User: Which surface of the target does this binder cover? The target is a bacterial zinc-binding protein, and the binder is a 94-residue minibinder.

Target: MSECCGGGKTKVVYACSGSADVGEISDKTARALSKSGFAKMTCLAGVGADLSGFVESAKGADENIVIDGCPVACARKILEHAGVTPKSYILTEMGLIKGQTPVTEEVVQVVTRLIKGAKTCCDGDNSGARGCCCG

Starting binder: NHHLSHHELRREFRRLLRIAKSFYQLATPLLEIYEENEDPRIREHHRQARRHLRALRRAIEADDIRGMDRIEEKHRRSRRDLWAQIAINRANNQ

This is the structural model for those sequences.
Amino acid sequence: MSECCGGGKTKVVYACSGSADVGEISDKTARALSKSGFAKMTCLAGVGADLSGFVESAKGADENIVIDGCPVACARKILEHAGVTPKSYILTEMGLIKGQTPVTEEVVQVVTRLIKGAKTCCDGDNSGARGCCCG
Amino acid sequence: NHHLSHHELRREFRRLLRIAKSFYQLATPLLEIYEENEDPRIREHHRQARRHLRALRRAIEADDIRGMDRIEEKHRRSRRDLWAQIAINRANNQ
């Protein structure tokens, strides 16, 4: 079992498995985060099936990132059922539209960037700030 | 619907604002990617995303509950149009 031992900052990412465009983007984004070294992608189904290795890995991580394309937020619910509070991203609440979002490298890239930089400048400090969100 | 508390309405406003912020943040690097190809249509969509975000902030500050649905609908259509433009651009590159 190859364990990511990046000191005290172990990040694990999970993606909702869905057939819609936003589900495919969710999966591709989790893979992109893992390939970049930002987080280690692991099996959501293993957590959902209560397999002890996956549940213990989720409990041991410093941060669990879940990416859902579905409005129901299945990945978030699976982690919460296992007793873990994840950092949850729901693509339709980030501006994507189910059935109308092209599954392209460009879209995956910008979603990946947003997740990697989510705490860069504007988290919780919205009032009065202009260009705070790097725009 | 008229039985929603102010607390519930504020929560809904904050969710809508979060969507508008995230979409603007997505549109910003899209502009960077397509600006190298001199695509003014992506620039216009980025400007519209900023405009809609500002309109939503003003509506929340003014407690303009009645205007919220119209602003949200315009924002949803603007997002749909951006994604459609990206699909067109991909087809033209093939």

Model: It covers two helical stretches of the target, around M94 and from E106 to L114, and the loop between them. Binder helix 1 runs along the helical part, while helix 3 meets the loop from G95 to T104. All the structures and effects described here are computed, drawn from a model's assessment of the interface and not from measurement. Each variant is compared with the template, meaning the best design up to that point.

User: What does L30Y do in binder helix 1?

Model: L30Y is predicted to be very harmful. L30 rests against the target's E106 and V110, and with tyrosine there the binder has no reliable placement. The larger ring and its hydroxyl probably fit poorly where leucine sits.

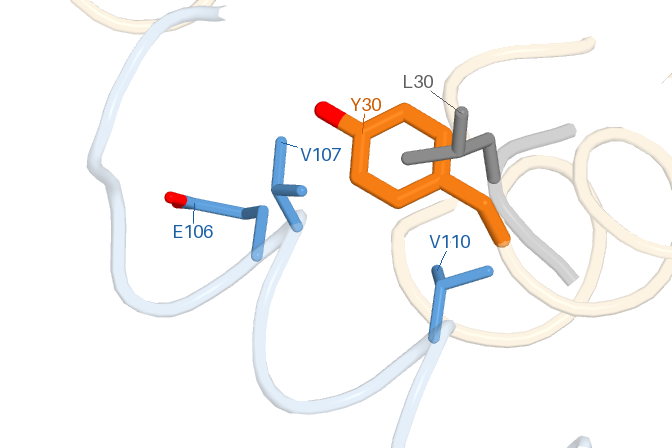
L30Y near target E106, V107 and V110, with the old side chain in gray, the new one in orange and target residues in blue. Throughout, dashed lines are the polar contacts of just the one model drawn; only those that persist from model to model count as bonds in the text.

User: And L26K, a turn earlier?

Model: The L26K variant is expected to be a much weaker binder. L26 lies among the target's M94, V110, V111 and L114, and the lysine version cannot be docked with any certainty. Burying a charge in such a nonpolar patch is likely costly.

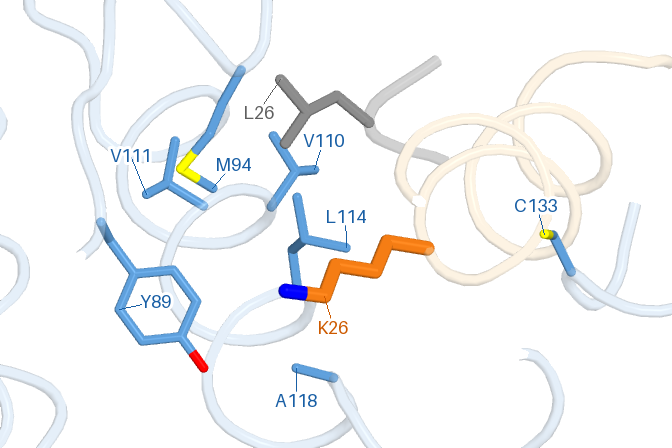
L26K with target M94, V110, V111 and L114.

User: How does E32S fare?

Model: It comes out behind in the prediction. Neither glutamate nor serine keeps a consistent hold on the target here, but binder L26 loses touch with target L114. Serine favors helices less than glutamate does, so the effect may be indirect.

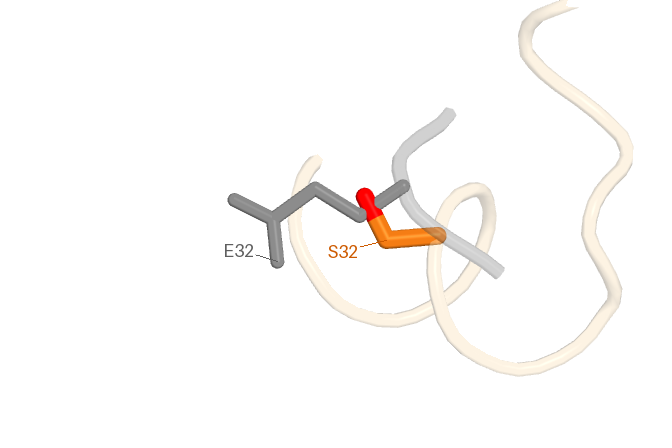
E32S, with no target residue near enough to draw.

User: What about T28N?

Model: T28N is computed to be strongly unfavorable. T28 has no lasting contact with the target, yet the variant's binding arrangement becomes uncertain. The contacts do not explain this result.

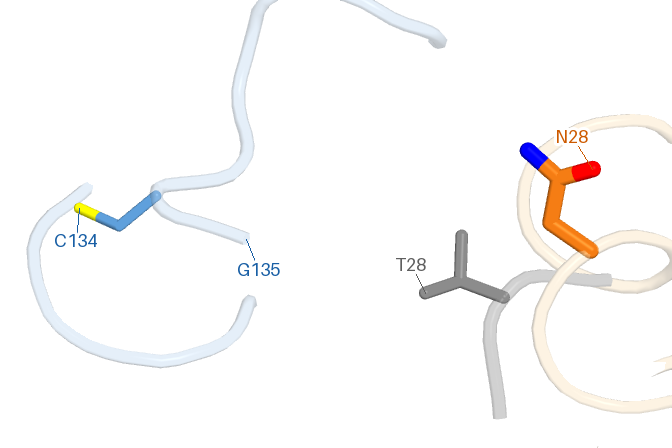
T28N with target C134 and G135.

User: What happens with R79F, in helix 3?

Model: R79F falls far behind in the prediction. R79 only grazes the target's G95 and I97, and phenylalanine leaves the complex poorly defined. A rigid ring may be harder to accommodate beside this loop than a flexible, charged chain.

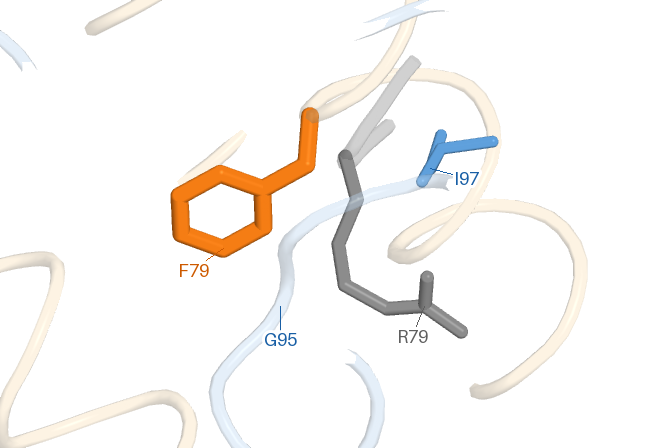
R79F beside target G95 and I97.

User: W83Y exchanges one aromatic residue for another. What is the effect?

Model: The edit is predicted to be very harmful. W83 hydrogen-bonds to the backbone of target G95 and lies against L96, I97, T101 and P102. The model finds no dependable placement with tyrosine, which presumably cannot reproduce both the broad face of the indole and the position of its NH donor.

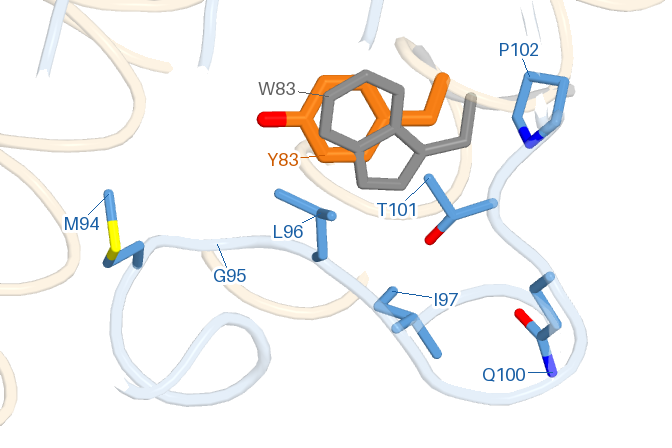
W83Y with target G95, L96, I97, T101 and P102.

User: What does L26M do?

Model: This variant is expected to be a stronger binder, and it becomes the template. M26 keeps leucine's contacts with target M94, V110, V111 and L114 and adds L96, while binder I33 picks up target Q109. Methionine is flexible like lysine but uncharged, which probably lets it reach further across the nonpolar patch without a burial penalty.

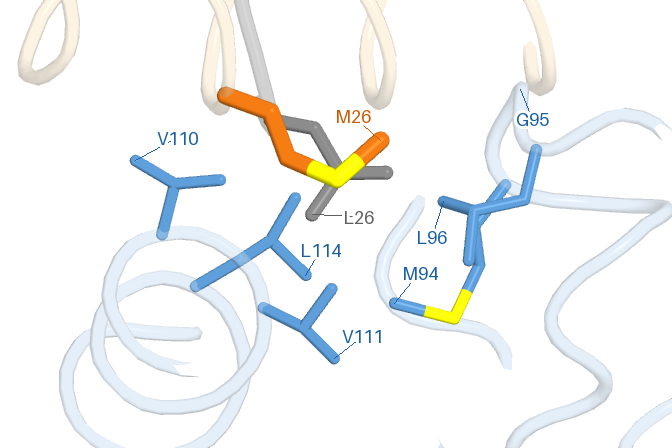
L26M among target M94, L96, V110, V111 and L114.

User: With M26 in place, how does I33E fare?

Model: I33E is computed to be highly unfavorable. I33 leans on the target's E106 and Q109, and with glutamate the docking is no longer trustworthy. The edit removes a nonpolar side chain and puts a negative charge near E106, and either could contribute.

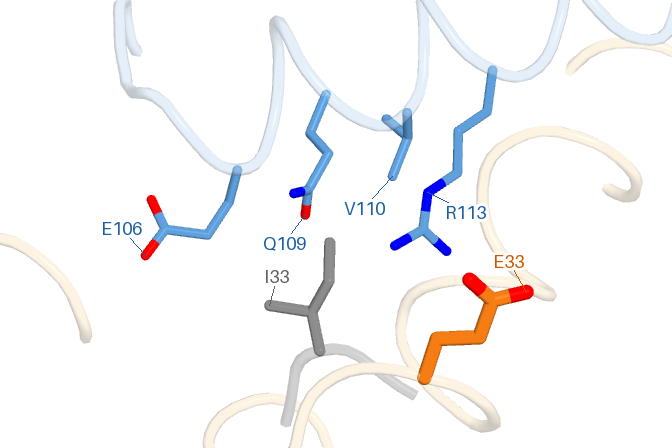
I33E near target E106, Q109, V110 and R113.

User: And I19N, toward the start of that helix?

Model: It comes out far behind in the prediction. I19 sits against target E93, whereas N19 only brushes it. Binder Q25 also loses target L114, and M26 loses V111, which suggests that isoleucine helps seat the helix well beyond its own position.

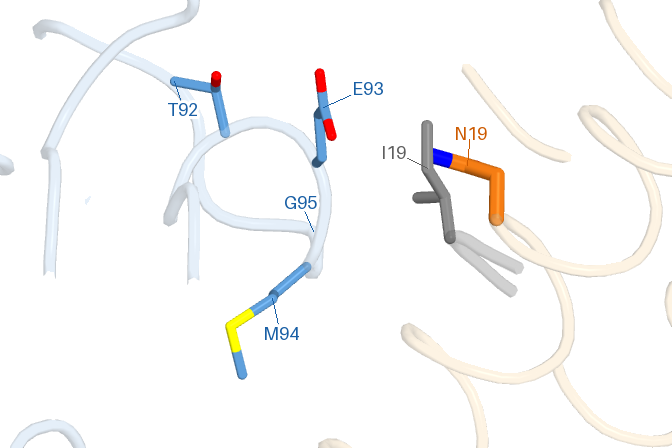
I19N with target T92, E93, M94 and G95.

User: What about F23R?

Model: The prediction is that F23R is harmful. F23 covers target G95, but R23 meets M94 instead and the binder shifts. Binder L30 and I33 gain target V107, and I33 gains V110. In exchange, binder R15 loses its salt bridge to E93, I19 leaves E93 and S22 leaves M94. Glycine exposes the backbone, and a flat ring probably lies on it better than arginine does.

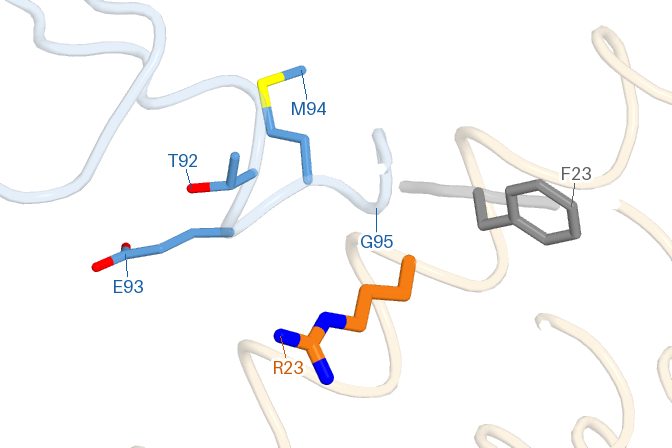
F23R with target E93, M94 and G95.

User: How does I86F do in helix 3?

Model: With I86F, the design is expected to be a far weaker binder. I86 touches target P102, and the phenylalanine variant has no well-determined position on the target. The ring may be too bulky for the space beside the proline.

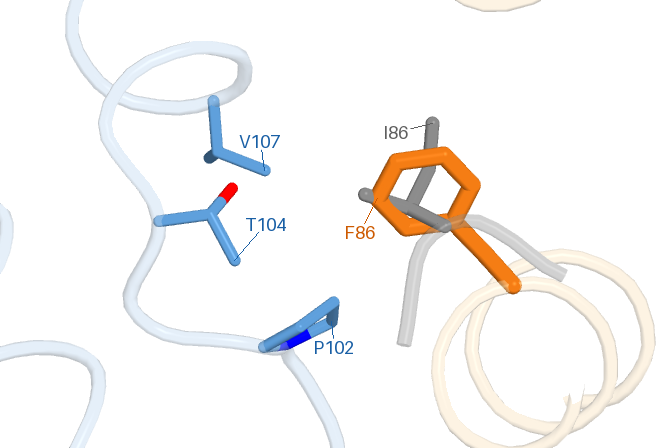
I86F near target P102, T104 and V107.

User: What is the outcome of F23Y?

Model: F23Y is predicted to be harmless but no real gain, so the template keeps F23. Y23 still covers target G95 and makes a backbone-to-backbone hydrogen bond with M94, while binder R79 gains a hydrogen bond to the G95 backbone. The shared ring seems to matter more than these added bonds.

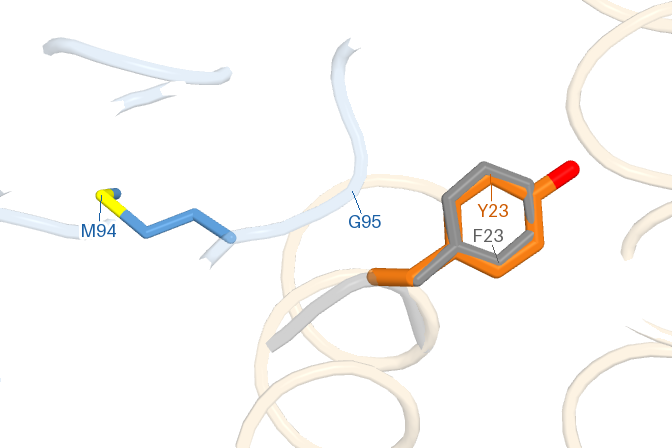
F23Y with target M94 and G95.

User: And A87L?

Model: A87L is computed to be strongly unfavorable. A87 sits against target P102, and leucine leaves the binder's placement in doubt. Since a methyl group already reaches the proline, a longer side chain likely crowds the loop.

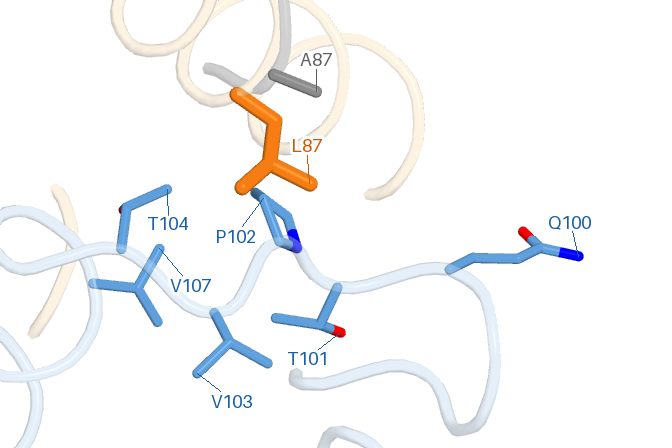
A87L with target T101, P102, V103 and T104.

User: What does L30N do?

Model: The prediction puts it far behind. In this template L30 contacts target V110, and asparagine gives no convincing complex. A polar amide is presumably a poor partner for valine. Taken with L30Y, this suggests that the position needs both leucine's size and its nonpolar character.

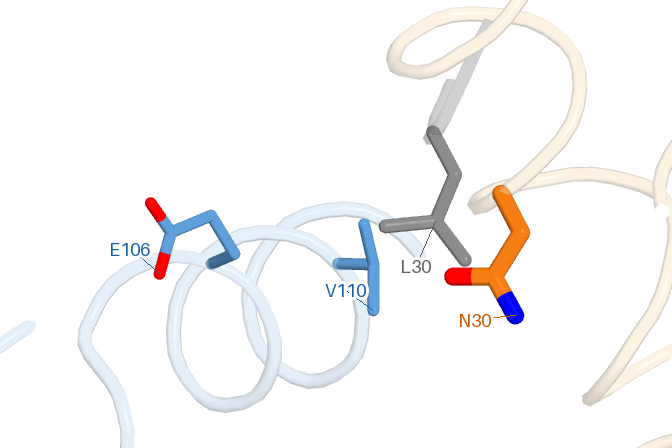
L30N beside target E106 and V110.

User: How about I19D?

Model: I19D is expected to be a weaker binder. D19 loses isoleucine's contact with target E93, and the salt bridge from binder R15 to E93 goes too. Binder P29 gains target L114, but Q25 loses it and M26 loses V111. Charge repulsion may play a part, but neutral asparagine has the larger predicted cost, so the loss of nonpolar bulk is the likelier common cause.

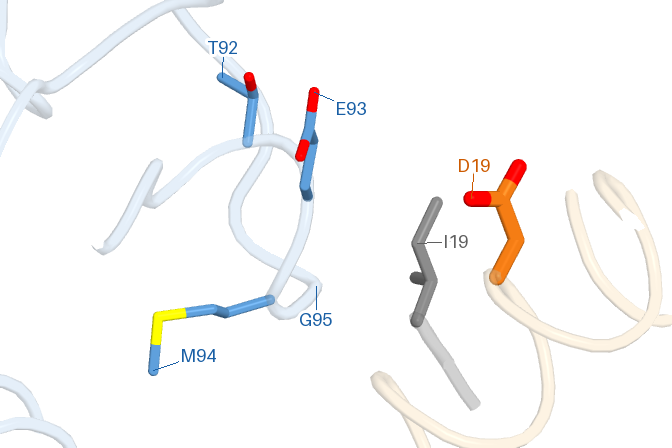
I19D with target T92, E93, M94 and G95.

User: What happens with P29F?

Model: P29F comes out ahead in the prediction and joins L26M in the template. P29 contacts target V110 and R113, and F29 keeps both while reaching L114. Binder M26 trades target V111 for G95. The ring probably covers more nonpolar surface, and replacing proline may also steady the helix by restoring a backbone NH.

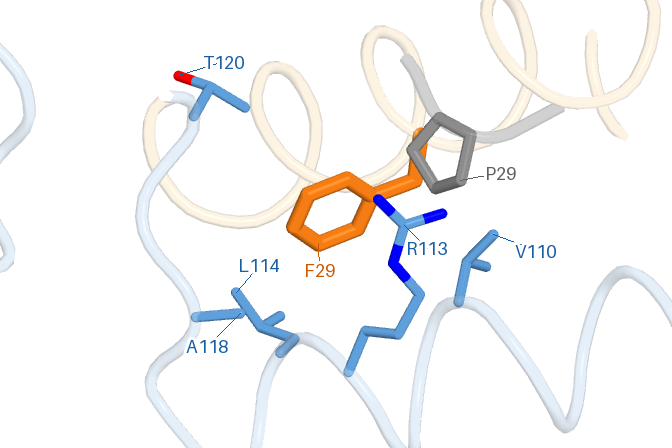
P29F with target V110, R113 and L114.

User: On that template, what does F23N do?

Model: It is computed to be unfavorable. The ring's contact with target G95 disappears, and N23 merely skims M94. Binder S22 gains a hydrogen bond to the M94 backbone, but M26 loses its contact with that residue. Along with the arginine and tyrosine variants, this points to a preference for an aromatic ring here.

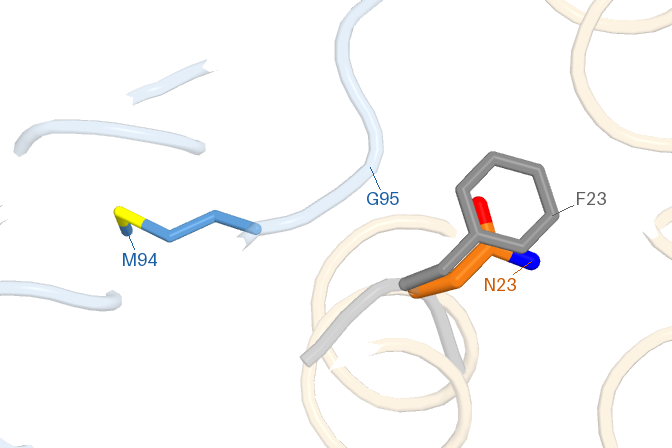
F23N with target M94 and G95.

User: What about R50Q, in helix 2?

Model: R50Q is predicted to make essentially no difference, and it is not carried forward. Neither side chain engages the target in a sustained way, which probably explains why the charge can go.

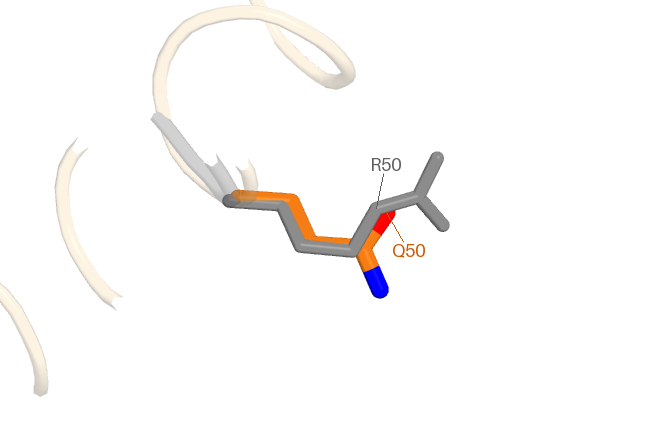
R50Q, with no target residue within drawing range.

User: And R66E, in helix 3?

Model: It comes out about level in the prediction, so R66 stays. Arginine and glutamate both remain clear of the target, and the charge reversal seems to go unfelt at the interface.

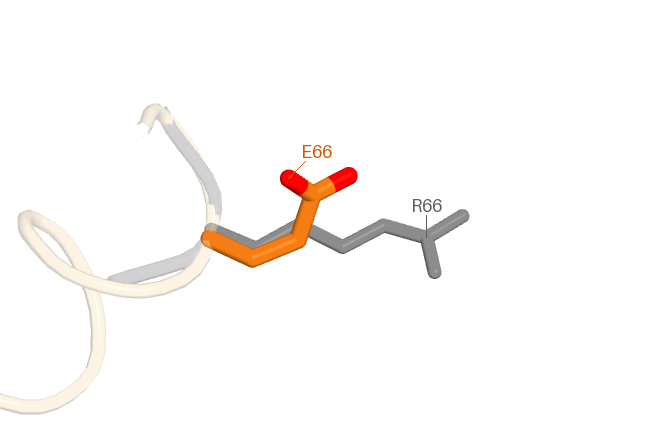
R66E, with no target residue close enough to show.

User: Which design is best overall, and what does this target want from a binder?

Model: The best is the starting design with L26M and P29F. It is expected to be a much stronger binder than the start, and its interface is predicted with confidence.

Final binder: NHHLSHHELRREFRRLLRIAKSFYQMATFLLEIYEENEDPRIREHHRQARRHLRALRRAIEADDIRGMDRIEEKHRRSRRDLWAQIAINRANNQ

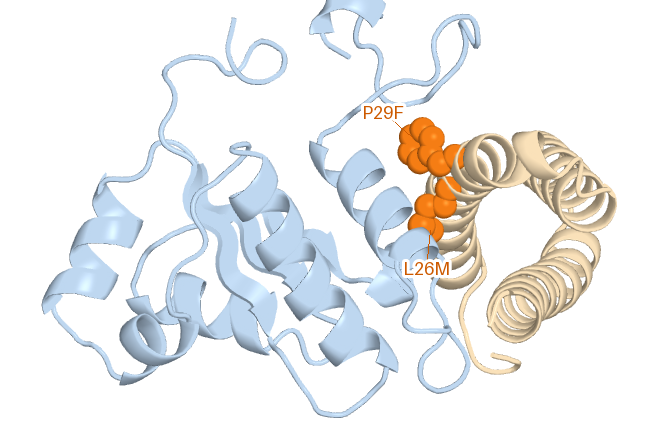
The final complex, with the target in pale blue, the binder in pale orange and the side chains changed from the start as orange spheres.

On binder helix 1, the predictions favor nonpolar side chains across the target's M94, L96, V110 and L114: flexible methionine at 26, phenylalanine at 29 and leucine at 30. Flanking them, they favor isoleucine at 19 against target E93, phenylalanine or tyrosine at 23 over G95, and isoleucine at 33 beside E106 and Q109. In the final model, binder R15 and E32 add salt bridges to target E93 and R113.

On helix 3, the predictions favor tryptophan at 83, which spans the target's loop and hydrogen-bonds to the G95 backbone. Around it they prefer arginine at 79, with isoleucine at 86 and a small alanine at 87 against target P102.

They argue against charged or small polar replacements at the nonpolar positions of helix 1, tyrosine at 30 or 83, a ring at 79 and extra bulk beside P102. Positions without a target contact also call for care, since the edits tried at 50 and 66 are computed to be neutral but those at 28 and 32 unfavorable.